# A nanobody against a PadR family regulator, swap by swap

A tryptophan on one of the helices is the landmark of this site on a PadR family transcriptional regulator. Around it lie a phenylalanine, small aliphatic side chains, serines and several basic residues.

Target sequence, possibly just one domain of the protein: MKRDDRKTIRGKGWKRTTSIALDKYTAISSAILEVLTTEPMSFSDVVRGVKRRVKSFSGSIAWYTITCLRELESQKKIIRHKTKPVGYTKKNS

Starting nanobody: QVQLQESGGGLVQAGGSLRLSCAASGSIAGIYLTTWYRQAPGKQREWVATMLKDGVIEYASSVEGRFTLSRDNAKNTVYLQMNSLKPEDTAVYYCNLITADGDYWGQGTQVTVSS

Predicted starting complex, target first:
């Protein structure tokens, strides 16, 4: 995986795309998928779980977490539940 | 659409303080978080601080203890209080907003800290 490659983030429901470094997408998205279970987690709980797994990260873990969550949702790898508060789960396979 | 306006930058002596504002306007479809970045000439953009919708805050280690985030939800505005400023804090400061429909960037506000 090349360090200067970028990942385009489409985000389910987003009007615009954005891009992030591919290595950051890979690190954060992999951590998200390890953190999520079939039990709903709040956005803040997901961020806490990602922080425990991703050490020496340059940048805002929260910013990359929401960005990657929206891309994973658009890829149907996770489910965003429109509960109060909003919850996230892994997609049942 | 969403428009972001940063303000509050300027020239200040080392040890001084400034308060930056990031005001959001337009069709705001739910805010997830607000982030401050900064960029000095010839350097990559550097993360400064993030506030989540639920009030959780992250700071970069270079600013923790000196900078404080706060917000006024009635005005859709996030503030960055910058104390004990150093010449190394000299940069254009950018506000970034993640909403339900994407991410948005402001135009930036210049902060210059003289020794």
């Amino acid at each position: 995986m090349k360090r200067d490659d970028r990942k385009t983030i489409r985000g389910k429901g987003w009007k615009r795309t954005t891009s992030i470094a591919l290595d950051k997408y890979t690190a954060i998205s992999s951590a998200i998928l390890e953190v999520l279970t079939t039990e709903p987690m709040s956005f803040s709980d997901v961020v806490r779980g990602v922080k425990r797994r991703v050490k020496s990260f340059s940048g805002s873990i929260a910013w990359y977490t929401i960005t990657c969550l929206r891309e994973l949702e658009s890829q149907k790898k996770i489910i965003r539940h429109k509960t109060k508060p909003v919850g996230y789960t892994k997609k049942n396979s | 659409q969403v428009q972001l306006q940063e303000s509050g930058g300027g020239l200040v002596q080392a040890g001084g303080s400034l308060r930056l504002s990031c005001a959001a306007s337009g069709s705001i479809a739910g805010i997830y978080l607000t982030t401050w970045y900064r960029q000095a000439p010839g350097k990559q953009r550097e993360w400064v601080a993030t506030m989540l919708k639920d009030g959780v805050i992250e700071y970069a280690s270079s600013v923790e203890g000196r900078f404080t985030l706060s917000r006024d939800n009635a005005k859709n505005t996030v503030y960055l209080q910058m104390n004990s400023l150093k010449p190394e804090d000299t940069a254009v400061y950018y506000c970034n907003l993640i909403t339900a429909d994407g991410d948005y960037w402001g135009q930036g506000t210049q902060v210059t800290v003289s020794s």

Numbering runs sequentially along each chain, without an antibody scheme. All structures and outcomes here came from computer prediction, and none was measured at the bench.

In the starting model, the binder's L33 and I98 lay against that tryptophan, the target's W63, while binder CDR2 met the stretch from F43 to A62. Each trial made one swap in the reference, meaning the best design up to that point.

## Around the target's S60 and W63

In trial 1, T50Y came out far behind the starting design in the prediction. The binder's T50, in CDR2, had hydrogen-bonded to the target's S60. Tyrosine rested against A62 instead, and its neighbours suffered: binder E58 lost its own bond to S60, L33 left F43 and L52 left A62. The ring was probably too bulky for a spot suited to a small hydroxyl.

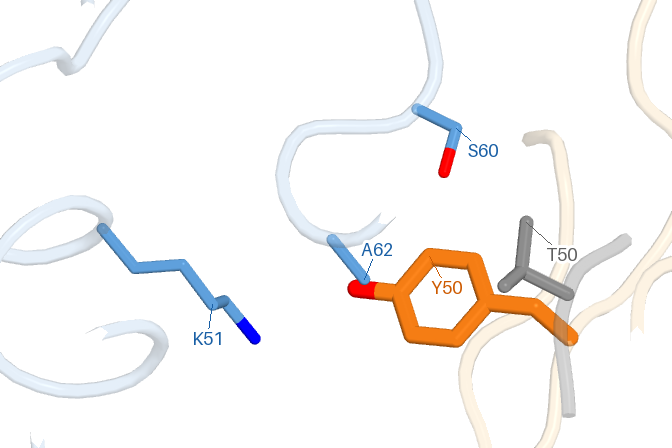
T50Y near the target's K51, S60 and A62, with the old side chain in gray, the new one in orange and target residues in blue. The close-ups each come from a single predicted structure, whose polar contacts are dashed; the text counts only contacts that most of the models share.

Trial 2, N96S in CDR3, outperformed the reference in silico and was carried forward. Asparagine had hydrogen-bonded to the target's W63, whereas serine made no lasting contact. The only addition was binder L52 meeting target S44, so the contacts hardly explain the gain. A smaller residue may have let the loop settle better.

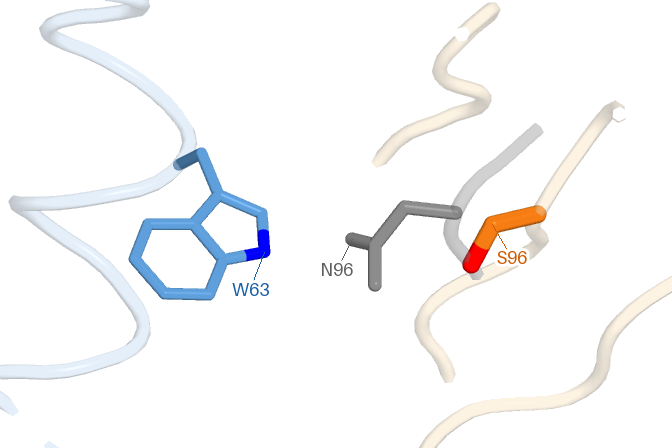
N96S beside the target's W63.

Trial 3 tried E58M, which underperformed in silico by a wide margin. This CDR2 glutamate had formed a salt bridge with the target's K51 and hydrogen bonds to S60 and the backbone of I61 and A62. Methionine merely brushed V47 and K51. It has comparable length but no carboxylate, which was likely what this polar pocket required.

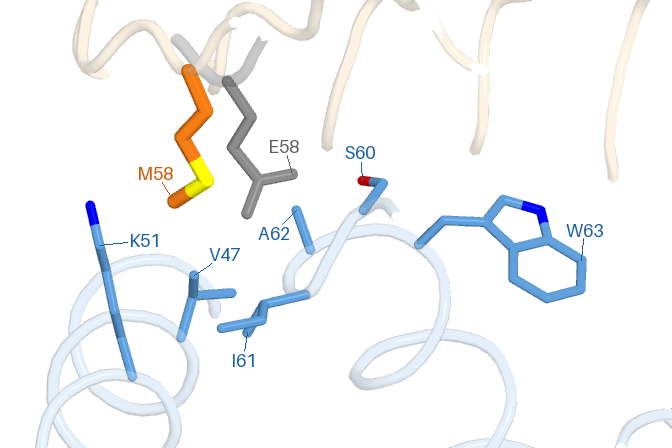
E58M among the target's V47, K51, S60, I61, A62 and W63.

## CDR3 at the basic edge

With D101L, trial 4 came out level in the prediction, so the reference stayed. Aspartate had no persistent partner, and leucine only grazed the target's K12, W14, R70 and R80. The backbone of binder A100 picked up a hydrogen bond to R70, to no evident benefit.

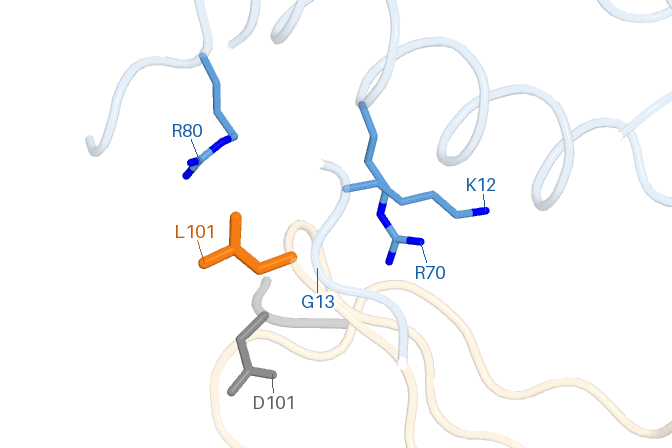
D101L near the target's K12, G13, R70 and R80.

D101E, in trial 5, also tied in silico and was not kept. The longer acid reached a salt bridge with the target's R80, and there was a backbone hydrogen bond to W14. Binder A100 engaged R70 and R80, but L52 slipped off F43 and S44. With both an acid and a hydrophobe tolerated, position 101 seemed to matter little at this stage.

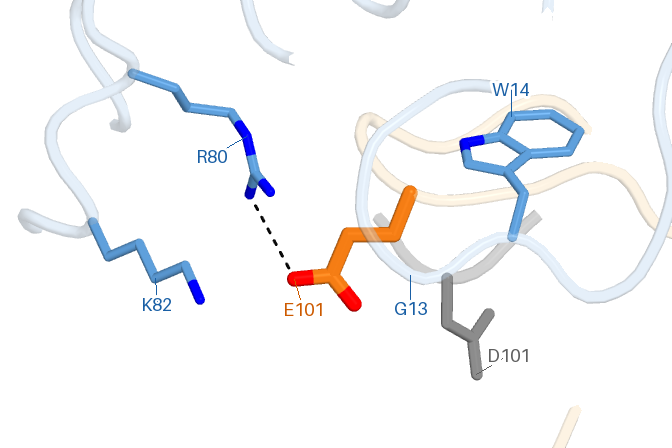
D101E with the target's G13, W14, R80 and K82.

## CDR2 against the F43 helix

In trial 6, L52N fell far behind in the prediction. The binder's leucine had nestled among the target's F43, S44, V47 and A62. Asparagine held none of them, and the nanobody docked in another way. The two side chains are close in size, so the likely problem was a polar amide facing a mostly nonpolar patch.

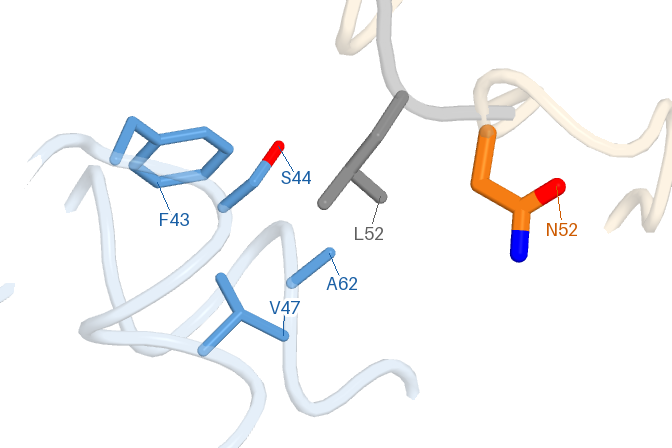
L52N at the target's F43, S44, V47 and A62.

Trial 7, D54G, underperformed the reference in silico. Aspartate had hydrogen-bonded to the target's S44 and paired with the charge of R48. Glycine left only a faint touch on S44, and binder L52 lost contact with that serine too. The acid apparently secured this edge of CDR2, though added backbone flexibility may also have hurt.

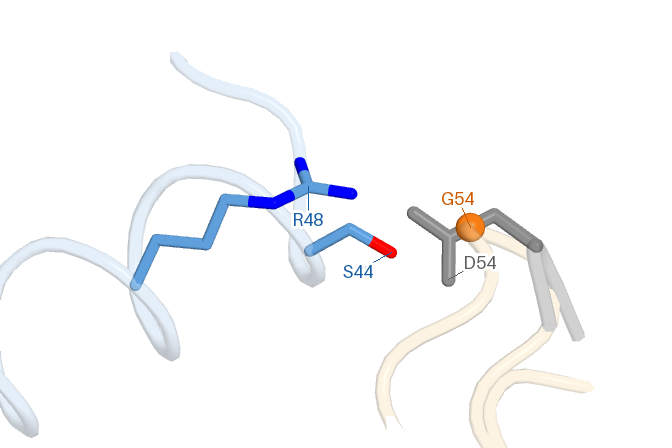
D54G beside the target's S44 and R48.

## The CDR3 tip and the hydrophobic centre

Trial 8 introduced A100L, which came out ahead in the prediction, making N96S+A100L the reference. The binder's alanine had only skimmed the target's R70. Leucine extended toward R80 and V86, though it touched them lightly. A larger nonpolar group plausibly began to cover the valine and the aliphatic stem of the arginine.

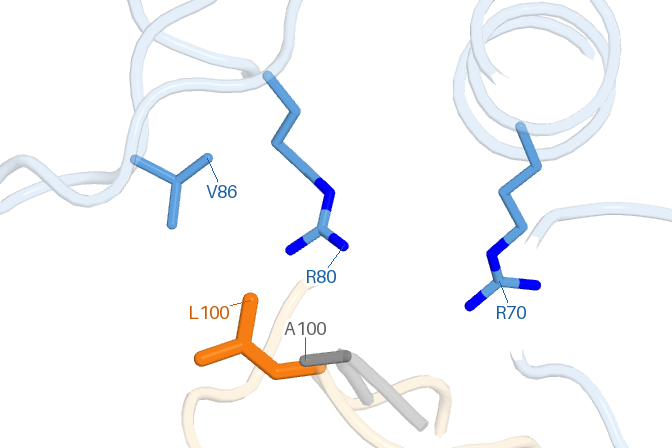
A100L near the target's R70, R80 and V86.

L52H, tested in trial 9, underperformed heavily in silico. Histidine kept the target's F43 but gave up leucine's contacts with S44, V47 and A62. Binder I98 gained W63, while the D54 salt bridge to R48 and a hydrogen bond from binder Y32 to target Y88 disappeared. Together with asparagine, this suggested that polar side chains fit the patch poorly.

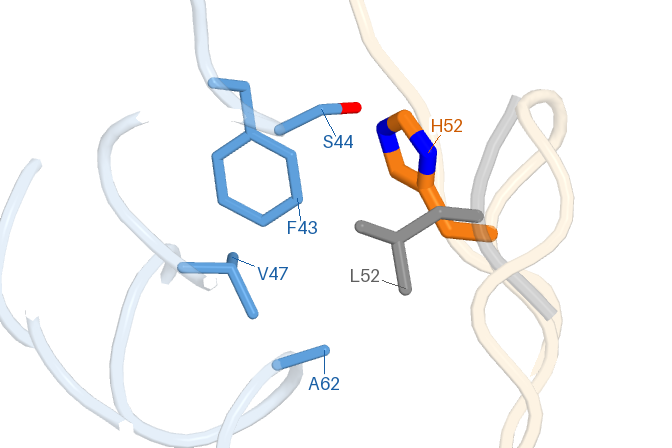
L52H facing the target's F43, S44, V47 and A62.

Trial 10 made the CDR1 swap L33F and finished even in the prediction, leaving leucine in place. Phenylalanine retained the target's F43, A62 and W63 and added I66, while binder E58 lost its close fit against A62. There seemed to be room for a ring, but no reward for one.

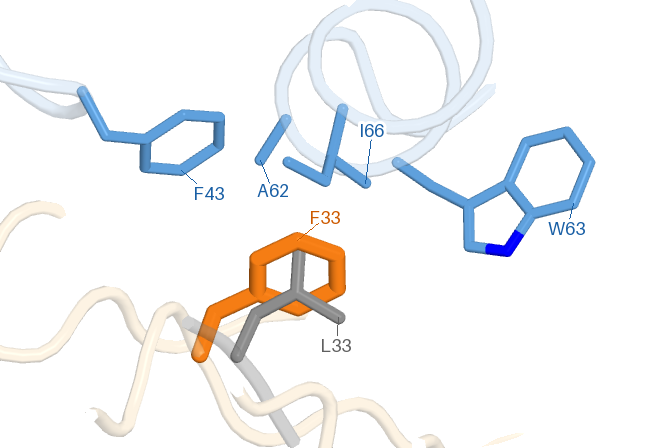
L33F with the target's F43, A62, W63 and I66.

In trial 11, I98Y matched the reference in silico and was set aside. Isoleucine, in CDR3, had leaned on the target's I66. Tyrosine added W14 and W63 and hydrogen-bonded to T67 and R70. However, R70 lost its bond to the backbone of binder T99 and its salt bridge with binder D103, which paired with target R16 instead. Gains and losses may simply have cancelled.

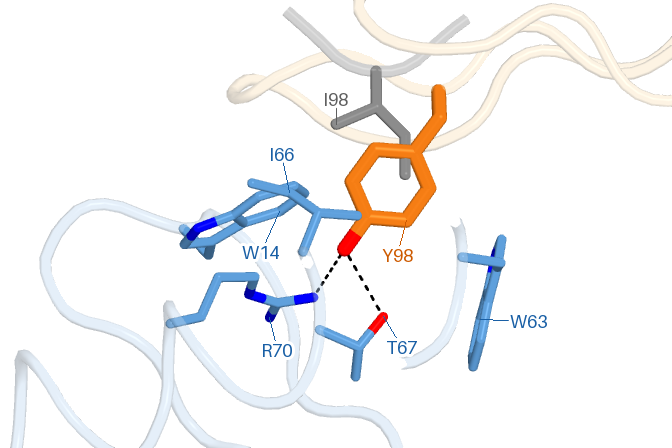
I98Y among the target's W14, W63, I66, T67 and R70.

Trial 12, I98L, came out behind in the prediction. Both isomers contacted the target's I66, but with leucine the salt bridge from binder D103 to R70 vanished. Tyrosine had lost that bridge without penalty, so leucine's trouble may have been that it offered nothing in exchange.

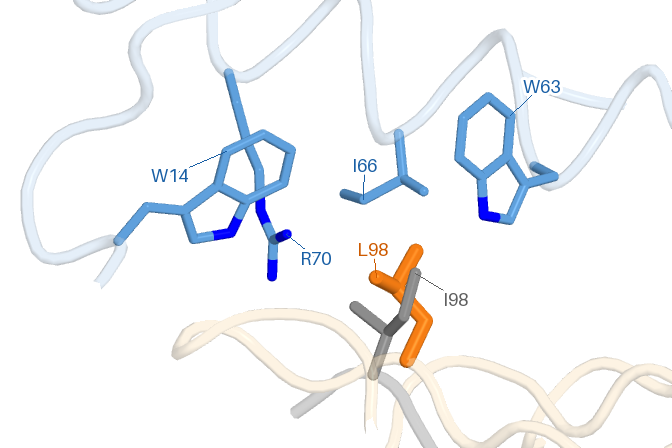
I98L near the target's W14, W63, I66 and R70.

In trial 13, G102L outperformed the reference in silico and joined N96S+A100L. Like glycine, leucine made only glancing contact with the target's R70, and the changes appeared elsewhere. Binder I98 met W63, while L100 settled against I66 and bonded to R70 through its backbone. Binder Y32 let go of I66 and Y88, and L52 of F43. Replacing a flexible glycine may have steadied CDR3 in a better arrangement.

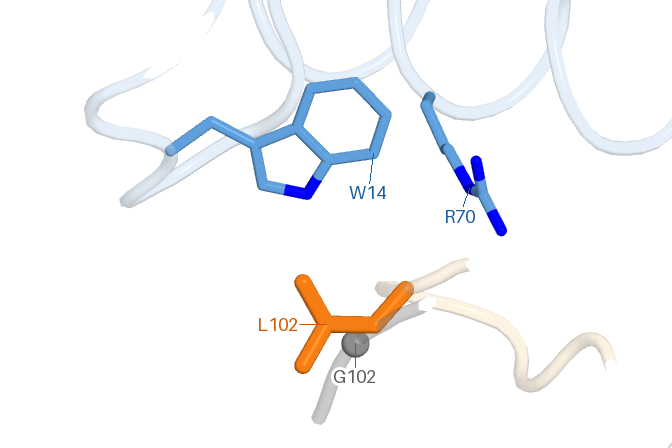
G102L beside the target's W14 and R70.

## The K51 pocket and the R70–R80 surface

E58T, in trial 14, came out behind in the prediction. The short threonine scarcely reached the target's K51, forfeiting the salt bridge and the hydrogen bonds to S60, I61 and A62. Binder D54 also lost its bond to S44. Since neither methionine nor threonine could stand in, the pocket appeared to need charge and reach together.

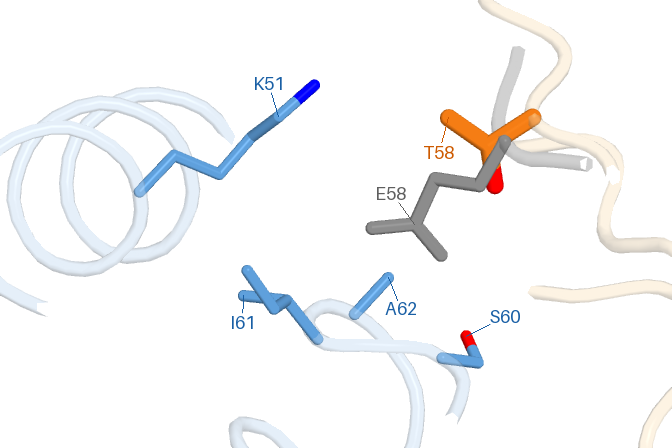
E58T with the target's K51, S60, I61 and A62.

Trial 15 tested L100Y, which underperformed in silico. Leucine by then sat against the target's I66, R80 and V86, with backbone bonds to R70 and R80. Tyrosine spread onto R70, E73 and Y88 and hydrogen-bonded to E73, but lost V86 and the backbone bond to R80. A salt bridge that binder D101 had formed with R80 also broke. Leucine, between alanine and tyrosine in size, seemed the better fit.

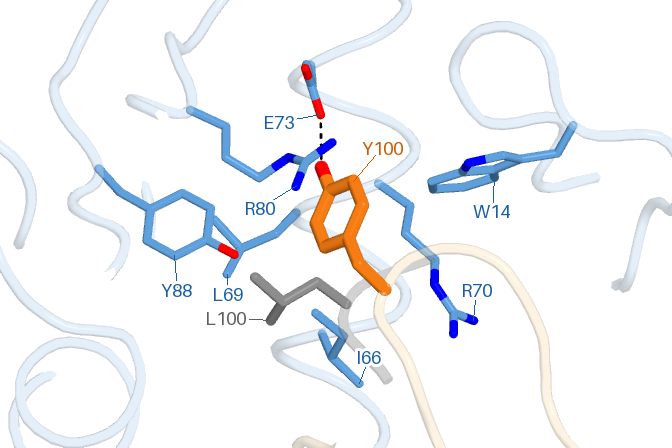
L100Y among the target's W14, I66, L69, R70, E73, R80 and Y88.

In trial 16, L102R landed behind the reference in the prediction. Where leucine had grazed the target's R70, arginine lay against K15. Binder L100 lost I66 and its backbone bond to R80, D101 lost its salt bridge, and Y32 returned to I66 and Y88. A positive charge beside this basic surface may have undone the arrangement seen with leucine.

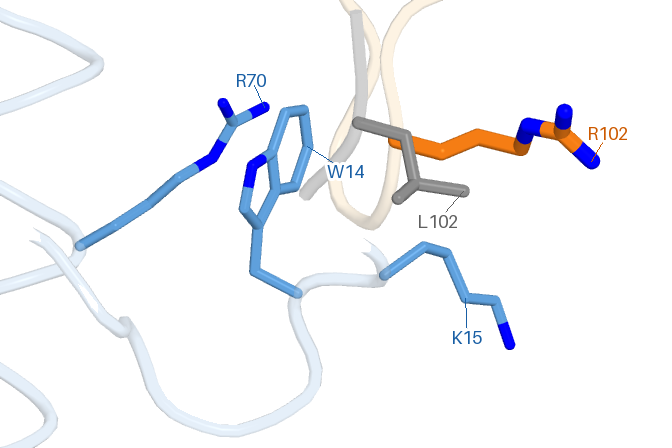
L102R near the target's W14, K15 and R70.

## CDR1 and the CDR2 rim

Trial 17, L33V, underperformed in silico. Valine kept the target's F43 and picked up I66, but lost leucine's contacts with A62 and W63. Binder T35 met W63 instead, evidently without making up the difference. Leucine and phenylalanine both spanned F43, A62 and W63, so valine was probably too short.

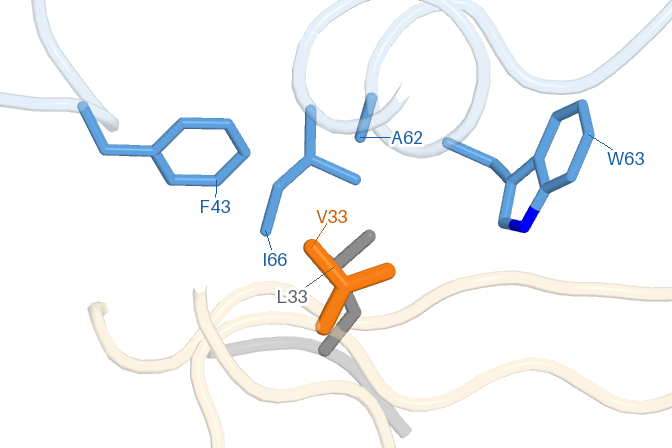
L33V facing the target's F43, A62, W63 and I66.

V56T, in trial 18, drew level in the prediction and was not adopted. Valine and threonine are similarly shaped, and each just brushed the target's K51. A hydroxyl at this peripheral binder position apparently made little difference.

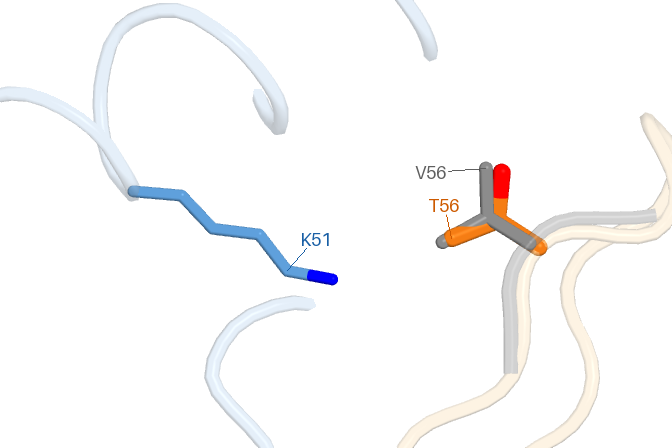
V56T beside the target's K51.

## What the target wants

The best design was N96S+A100L+G102L, which came out far ahead of the start and had a confidently predicted interface.

Final nanobody: QVQLQESGGGLVQAGGSLRLSCAASGSIAGIYLTTWYRQAPGKQREWVATMLKDGVIEYASSVEGRFTLSRDNAKNTVYLQMNSLKPEDTAVYYCSLITLDLDYWGQGTQVTVSS

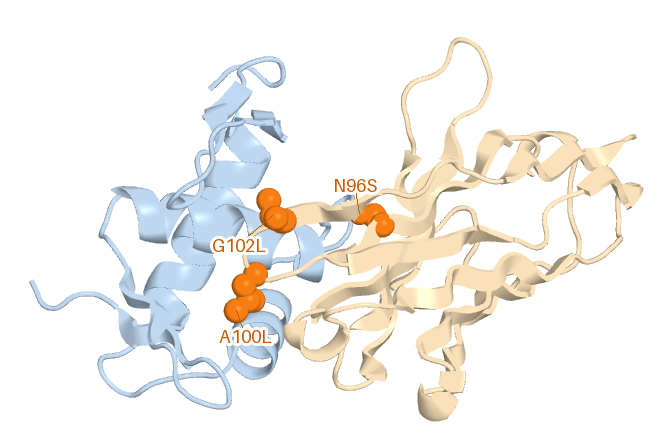
The whole final complex, with the target in pale blue, the binder in pale orange and the side chains that differ from the start as orange spheres.

The predictions favored a hydrophobic centre over the target's F43, V47, A62, W63 and I66. On the binder, that meant leucine or phenylalanine at 33, leucine at 52, and isoleucine or tyrosine at 98. Around it they favored a small hydroxyl at 50 for target S60, aspartate at 54 for S44 and R48, and glutamate at 58 for K51 and the I61–A62 backbone.

In CDR3, the models preferred serine at 96, leucine at 100 against target I66, R80 and V86, and leucine at 102. The residues at 96 and 102 probably helped through loop shape. Binder positions 56 and 101 tolerated the swaps tried.

The predictions argued most strongly against a bulky ring at 50, polar residues at 52 and loss of the acid at 58. They also disfavored valine at 33, glycine at 54, leucine at 98, tyrosine at 100 and arginine at 102.